The target was a protein phosphatase from Halobacteria, possibly just one domain of it.

Target sequence: MSRGDRFAPAAPGEEVVHGAAAPGFGRLDPTAAVDDWIAAMRERGVQRVCCLLSERQLERYGDLVGQYQRAFGREQVLHAPVPDHHLAARETLTDEVLPFFETADEQGEPVVTHCLAGIGRTGHVLAAWLVHARGYDPEGTIETVESTGRRPRDAVASGNATETELLALLESLA

Starting nanobody, numbered sequentially along the chain: DVQLVESGGGLVQPGGSLRLSCAASESIFRFSTMAWYRQGPGEQRELVAVITSDGDTDYADSVKGRFTISRDNAKNMVYLLMSNLRPEDTAVYYCNREFGEPWGQGTQVTVSS

This is the structural model for those sequences.
Amino acid sequence: MSRGDRFAPAAPGEEVVHGAAAPGFGRLDPTAAVDDWIAAMRERGVQRVCCLLSERQLERYGDLVGQYQRAFGREQVLHAPVPDHHLAARETLTDEVLPFFETADEQGEPVVTHCLAGIGRTGHVLAAWLVHARGYDPEGTIETVESTGRRPRDAVASGNATETELLALLESLA
Amino acid sequence: DVQLVESGGGLVQPGGSLRLSCAASESIFRFSTMAWYRQGPGEQRELVAVITSDGDTDYADSVKGRFTISRDNAKNMVYLLMSNLRPEDTAVYYCNREFGEPWGQGTQVTVSS
């Protein structure tokens, strides 16, 4: 696993849905890292990208979504912004992110989802996917995603949600 | 909610040094990428230093070799050690988490003889 991009599947054995950090997330100018990030993802067989960056964070890149679309195809890219350190809105998951992952899963086409660091919002969304599509219960998905070094409880740790709210959201997606 | 409190600014002569501090209000800070920005008179805020949760750093060319960003996760603190200060470094300095909001109040650094 590359230290720089934190690319890894949602869980051991998962072949379709992966998480990662944003291009150049620890660099002062991340735009220089975008082409290399895209090339690395394609080399790993990734065919779809789900970007969770907030609008403010996305501004650092100029036209990142457009760059993804030119590389992967317009229908292969979703921008579903999630405010940093917050839970995704249920509608964002049910109406945008999970259907996007389902299409990838049905076609056997690897997808990567990313936030900034690849830990908090990415972990939350990966946990949601495992409950929705892989039969995990809410506590089990959180433990599994935590074991990969991600933090699906980031919104709770930040004081922006409660444990009960997180578990209820996840349960609602089963 | 995260609150960011910058301190350590002041008036200093060219060639002098200052250490800026940023206190974060919650322990989740140790998992966050942290940054220092500055805003000179009439200018837009510019990013000058970045430190990841893993300790990797990056700097603007204008400050490389003179500024050092560091963190103390036990104290929820980020620092900017500024050496060989120049009049061009005069600005309000802001600590920032994850390249987003909120912003702190900032701390004024003034370099003049």
């Amino acid at each position: 696993m590359s230290r720089g991009d934190r690319f890894a599947p949602a869980a051991p054995g998962e072949e379709v849905v992966h998480g990662a950090a944003a291009p150049g997330f620890g660099r002062l100018d991340p735009t220089a890292a975008v082409d290399d990030w895209i090339a690395a993802m394609r080399e790993r067989g990734v065919q779809r990208v789900c970007c969770l960056l907030s609008e403010r964070q996305l501004e650092r890149y100029g036209d990142l979504v457009g760059q993804y679309q030119r590389a992967f195809g317009r229908e292969q890219v979703l921008h579903a912004p999630v405010p940093d350190h917050h839970l995704a809105a249920r509608e964002t998951l049910t109406d945008e992110v999970l259907p996007f992952f389902e299409t990838a899963d049905e076609q056997g086409e690897p997808v990567v989802t990313h936030c900034l660091a690849g830990i908090g919002r990415t972990g939350h969304v990966l946990a949601a996917w495992l409950v929705h599509a892989r039969g995990y219960d809410p506590e089990g998905t959180i433990e599994t995603v935590e074991s990969t070094g991600r933090r699906p409880r980031d919104a709770v740790a930040s004081g922006n949600a409660t444990e009960t709210e997180l578990l209820a959201l996840l349960e609602s997606l089963a | 909610d995260v609150q960011l409190v910058e301190s350590g600014g002041g008036l200093v002569q060219p060639g002098g040094s200052l250490r800026l501090s940023c206190a974060a209000s919650e322990s989740i800070f140790r998992f966050s990428t942290m940054a220092w920005y500055r805003q000179g008179p009439g200018e837009q805020r510019e990013l000058v230093a970045v430190i990841t949760s893993d300790g990797d750093t990056d700097y603007a060319d204008s400050v490389k070799g003179r500024f050092t960003i560091s963190r103390d996760n036990a104290k929820n603190m980020v620092y900017l050690l500024m050496s060989n200060l120049r009049p061009e470094d005069t600005a309000v300095y802001y600590c920032n988490r994850e390249f987003g909001e909120p912003w702190g109040q900032g701390t004024q650094v003034t370099v003049s003889s």

All structures and binding outcomes here were computed, and none was measured.

## Mutant 1: S32D

Predicted affinity increased with S32D in CDR1, and this mutant became the reference. Serine and aspartate both only grazed the target's H85. A carboxylate can be a good partner for histidine, but the modelled contacts did not explain the gain.

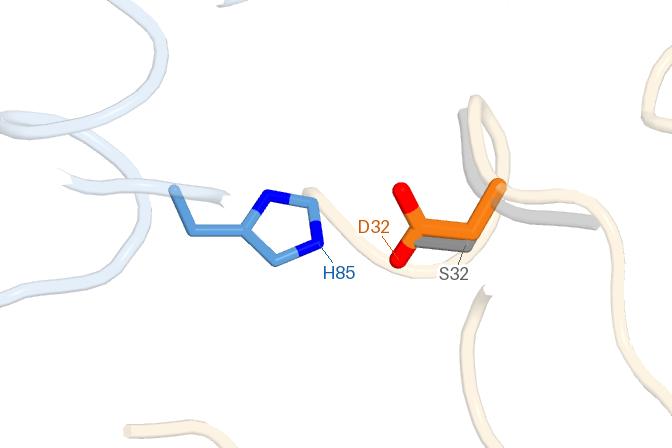
S32D beside the target's H85, with the old side chain in gray, the new one in orange and target residues in blue. Only one of the repeated predictions is pictured each time, with dashes for its possible hydrogen bonds; the discussion ignores those that don't recur across predictions.

## Mutant 2: D32T/F99D

D32T/F99D was predicted to be strongly deleterious, and the mutant could not be placed reliably on the target. In the reference, F99 of CDR3 lay against the target's R60 and L116. Replacing that ring with a small charged group may have cost nonpolar contact, although the carboxylate at position 32 was lost too. The reference stayed.

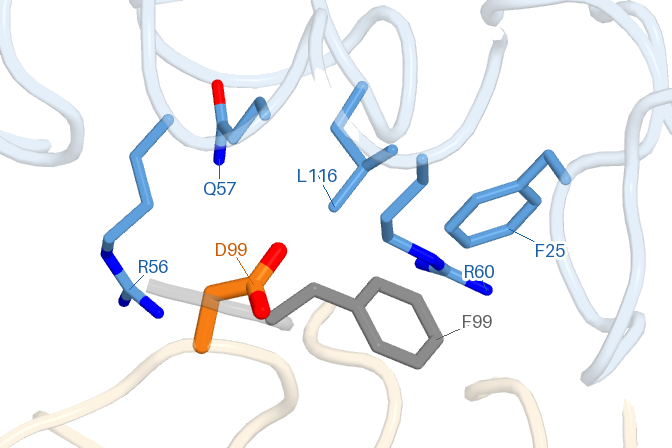
F99D with target residues F25, R56, Q57, R60 and L116.

## Mutant 3: F99L/E101D

With F99L/E101D, both in CDR3, predicted affinity fell, so neither was kept. L99 still met the target's R60 and L116 and added Q57, while D101 kept the salt bridge to target R56 but no longer rested against it. Nearby, the backbone of binder E98 lost its hydrogen bond to Q57, and binder R97 lost its packing with target H85, suggesting that the loop sat less well.

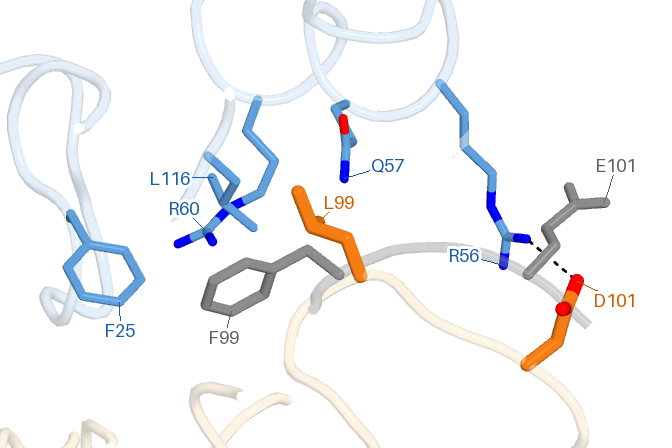
F99L/E101D with target residues F25, R56, Q57, R60 and L116.

## Mutant 4: E98P/F99M

Predicted affinity dropped steeply for E98P/F99M, which yielded no dependable complex and was discarded. E98 had touched the target's L116 and made a backbone hydrogen bond to its Q57. Proline restricts the backbone and has no amide hydrogen, so it may have distorted CDR3, but the ring at position 99 was removed at the same time.

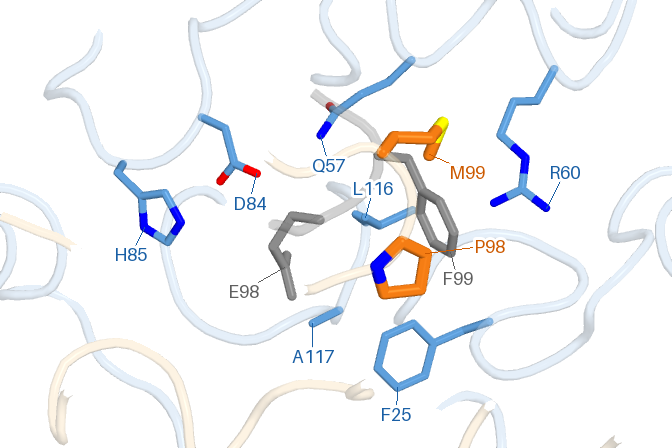
E98P/F99M amid the target's F25, Q57, R60, D84, H85 and L116.

## Mutant 5: R30W/E98D

R30W/E98D was expected to help, and it became the reference. In CDR1, R30 had made no lasting contact, whereas W30 settled against the target's hydrophobic I119. Binder F31 gained contact with target I119 and D154, and binder F29 with target A157.

In CDR3, D98 kept its contacts with target Q57 and L116 and remained near the like charge of D84. It also formed a hydrogen bond to target H85, while binder R97 lost its own. Either substitution could have driven the gain.

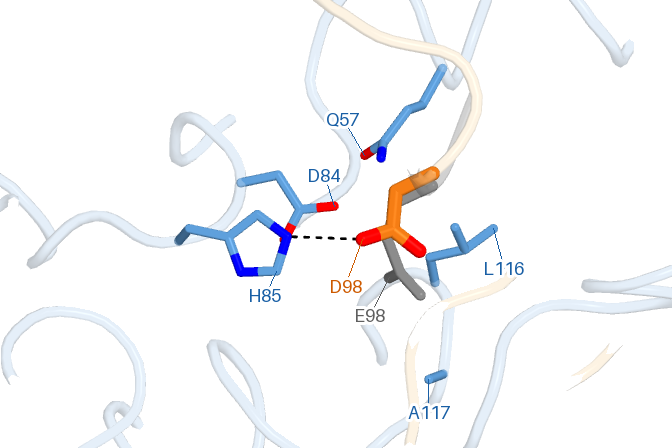
E98D with the target's Q57, D84, H85, L116 and A117.

## Mutant 6: F29S/F31L

F29S/F31L in CDR1 decreased predicted affinity and was not adopted. F29 had covered the target's R151, A157 and S158, but serine only brushed R151. L31 retained target I119 and R151 while losing G120 and D154, and binder W30 came away from I119. The smaller side chains probably left this surface poorly covered, which a new salt bridge from binder D56 to target R3 did not offset.

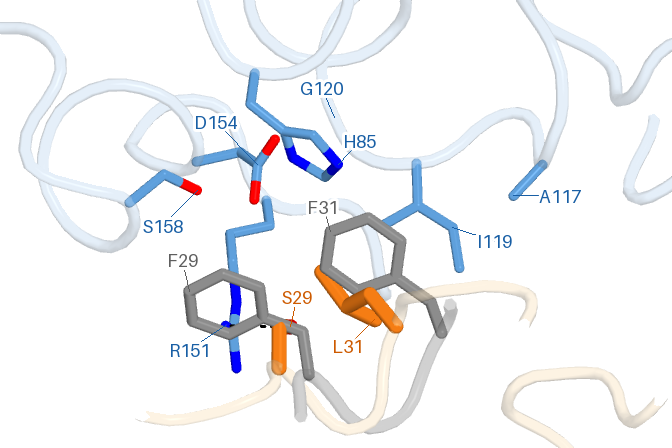
F29S/F31L near target residues including I119, G120, R151, D154 and S158.

## Mutant 7: S53G/E101D

Predicted affinity rose with S53G/E101D, and both were carried forward. The contacts offered no clear reason: G53 in CDR2 gave up the serine's hydrogen bond to target R6, and D101 simply preserved the salt bridge to target R56. Since E101D appeared here and in mutant 3, the earlier loss more likely came from F99L.

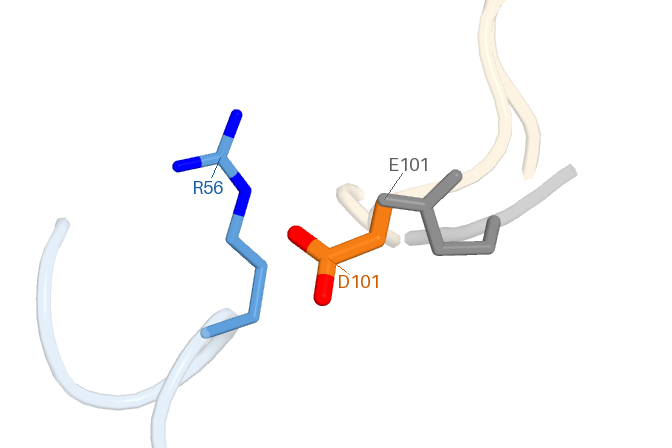
E101D next to the target's R56.

## Mutant 8: W30H/F99Q

W30H/F99Q was expected to hurt badly, and no trustworthy binding arrangement emerged. W30 had contacted the target's I119, and F99 its R60 and L116. Both replacements were smaller and more polar, plausibly a poor match for these nonpolar contacts, though their effects could not be separated. The reference was unchanged.

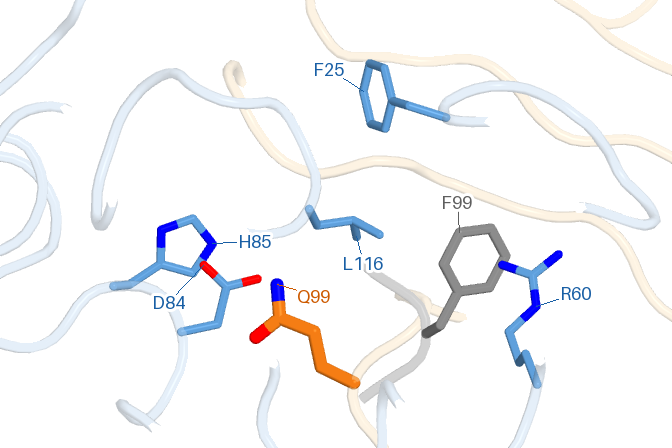
F99Q among the target's F25, R60, D84, H85 and L116.

## Mutant 9: F31Y/F99M

The pair F31Y/F99M was predicted to be deleterious and was set aside. Y31 kept the phenylalanine's contacts with target I119, R151 and D154 and added a hydrogen bond to D154. M99 reached target R60 but no longer L116. That made position 99 the likelier cause, perhaps because a flexible chain filled the site less well than a ring.

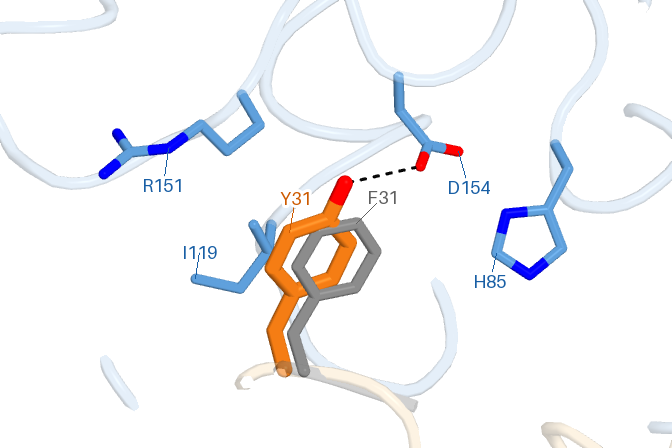
F31Y with target residues H85, I119, R151 and D154.

## Mutant 10: F31W/D54E

F31W/D54E was predicted to be beneficial and became the new reference. W31 kept the contacts with target I119, R151 and D154, and added a hydrogen bond to D154, for which its indole NH is a natural donor. In CDR2, E54 maintained the salt bridge to target R6, while binder F29 lost touch with target S158. A large ring that also donated a hydrogen bond was a plausible source of the gain, but the longer acid may have contributed.

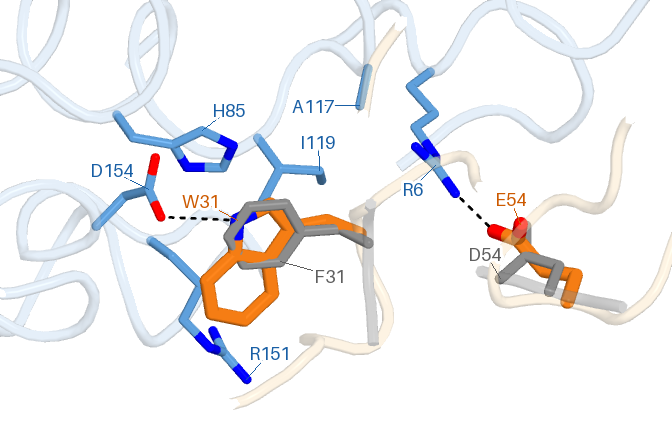
F31W/D54E with target residues including R6, I119, R151 and D154.

## Mutant 11: W31F/D32S

Restoring the starting residues with W31F/D32S lowered predicted affinity, so W31 and D32 stayed. F31 touched the same target residues as tryptophan but could not hydrogen bond to D154. D32 had by this stage formed a hydrogen bond to target H85, which serine only skimmed. Losing these polar interactions probably explained the decline, in keeping with mutants 1 and 10.

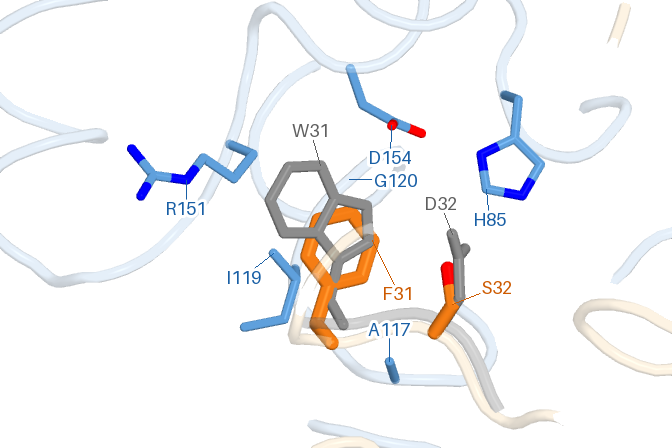
W31F/D32S near the target's H85, I119, R151 and D154.

## Mutant 12: D98V

D98V alone caused a large fall in predicted affinity and was rejected. Valine lost the hydrogen bonds to target Q57 and H85 and the contact with L116, retaining only a faint touch on R60. The interface rearranged: binder R97 bonded to H85, binder F99 engaged target R56, and binder W31 lost its bond to target D154. The acid at position 98 apparently helped seat CDR3, which outweighed any repulsion from target D84.

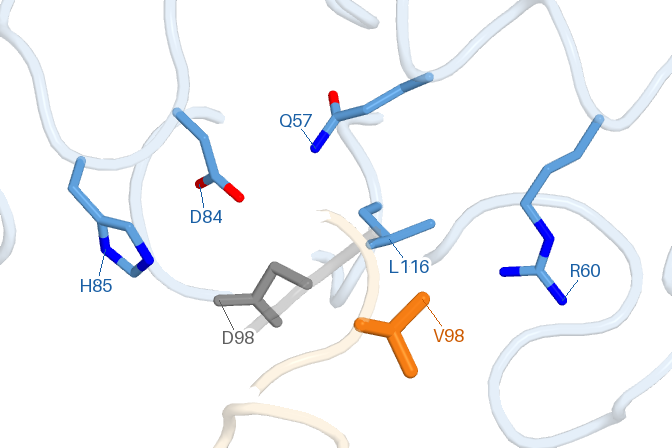
D98V with target residues Q57, R60, D84, H85 and L116.

## Mutant 13: D32Q/D58W

For D32Q/D58W, predicted affinity decreased sharply and the binder's placement was uncertain, so the reference stood. D32 had hydrogen bonded to the target's H85. D58 in CDR2 had lain along target R27 and L28 and bonded to the L28 backbone. Tryptophan may have been too bulky there, or the missing carboxylate at position 32 may have been responsible.

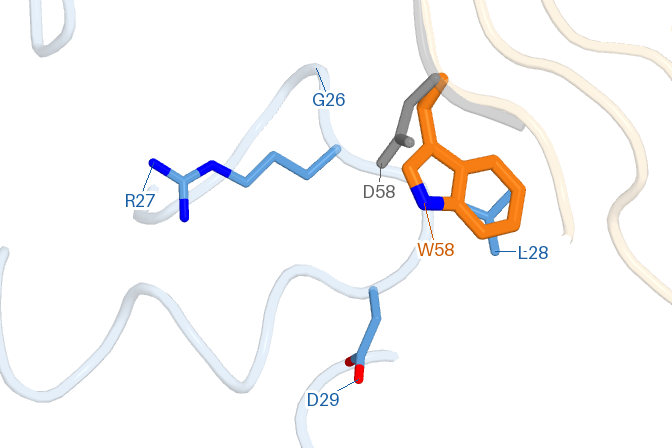
D58W, laid onto the earlier design's pose, beside the target's G26, R27, L28 and D29.

## Mutant 14: E54I/G100I

E54I/G100I was predicted to be highly deleterious and was dropped. I54 could not replace the salt bridge to target R6 and made no stable contact. In CDR3, G100 had scarcely reached target R56, whereas I100 pressed against target Q57 and D84, and binder D32 lost its bond to target H85. Both the lost charge pair and the hydrophobic bulk beside polar residues could have mattered.

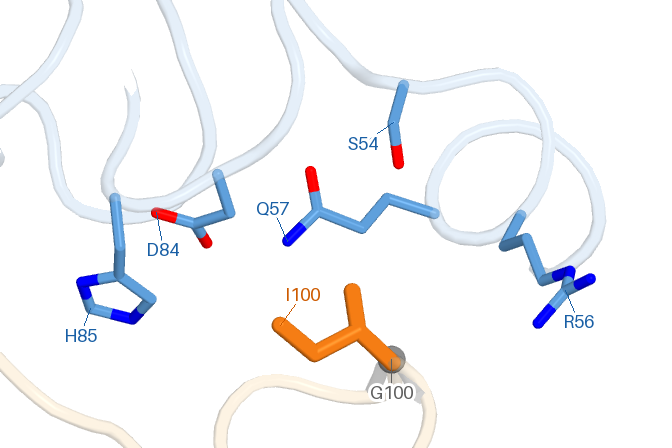
G100I among the target's S54, R56, Q57, D84 and H85.

## Mutant 15: V50I/D58G

V50I/D58G in CDR2 was predicted to be roughly neutral, and the reference was retained. G58 lost the aspartate's packing and its hydrogen bond to the target's L28 backbone. Meanwhile, I50 extended the valine's contact with target G26 to R27 and L28. The changes may have cancelled out, or neither may have mattered much.

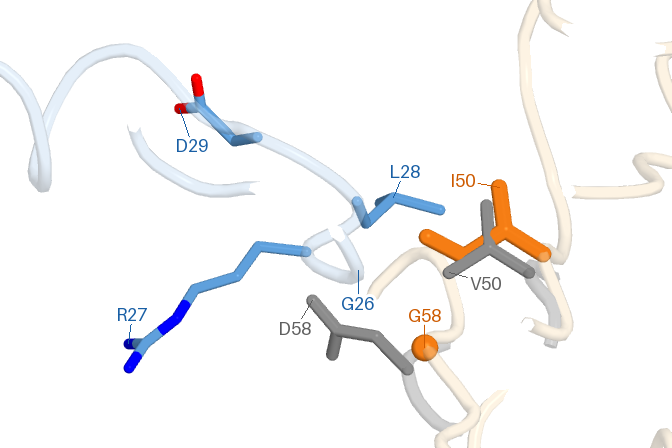
V50I/D58G along the target's G26, R27, L28 and D29.

## What the predictions favored

The best design was mutant 10, which carried R30W/F31W/S32D/S53G/D54E/E98D/E101D. Its predicted affinity was far higher than that of the starting nanobody, and its interface was modelled with confidence.

Final sequence: DVQLVESGGGLVQPGGSLRLSCAASESIFWWDTMAWYRQGPGEQRELVAVITGEGDTDYADSVKGRFTISRDNAKNMVYLLMSNLRPEDTAVYYCNRDFGDPWGQGTQVTVSS

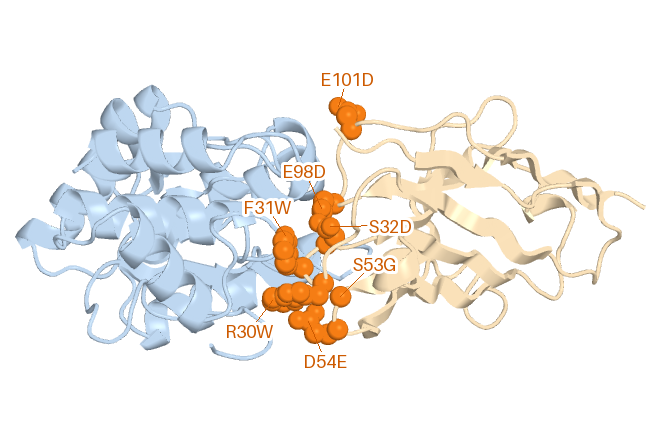
The final complex, with the target in pale blue, the binder in pale orange and side chains that differ from the start as orange spheres.

The predictions favored large aromatics in CDR1: F29 against target A157, W30 against I119, and W31 across I119 and R151 with a hydrogen bond to D154. They also favored aspartates at binder positions 32 and 98, both bonded to target H85, and these were the positions tested by single substitutions. F99 belonged against target R60 and L116, since every mutant replacing it fared worse, although each carried a second change.

Acids at binder positions 54 and 101 paired with target R6 and R56. Binder L47, V50, T52, D58 and A60 covered the target's G26 to L28 loop, where D58 was dispensable, at least alongside I50.

The clearest thing to avoid was trading the acid at position 98 for valine. On the evidence of paired substitutions, the predictions also disfavored smaller side chains at 29 to 31, non-aromatic residues at 99, proline at 98, loss of the acid at 54, and added bulk at 58 or 100.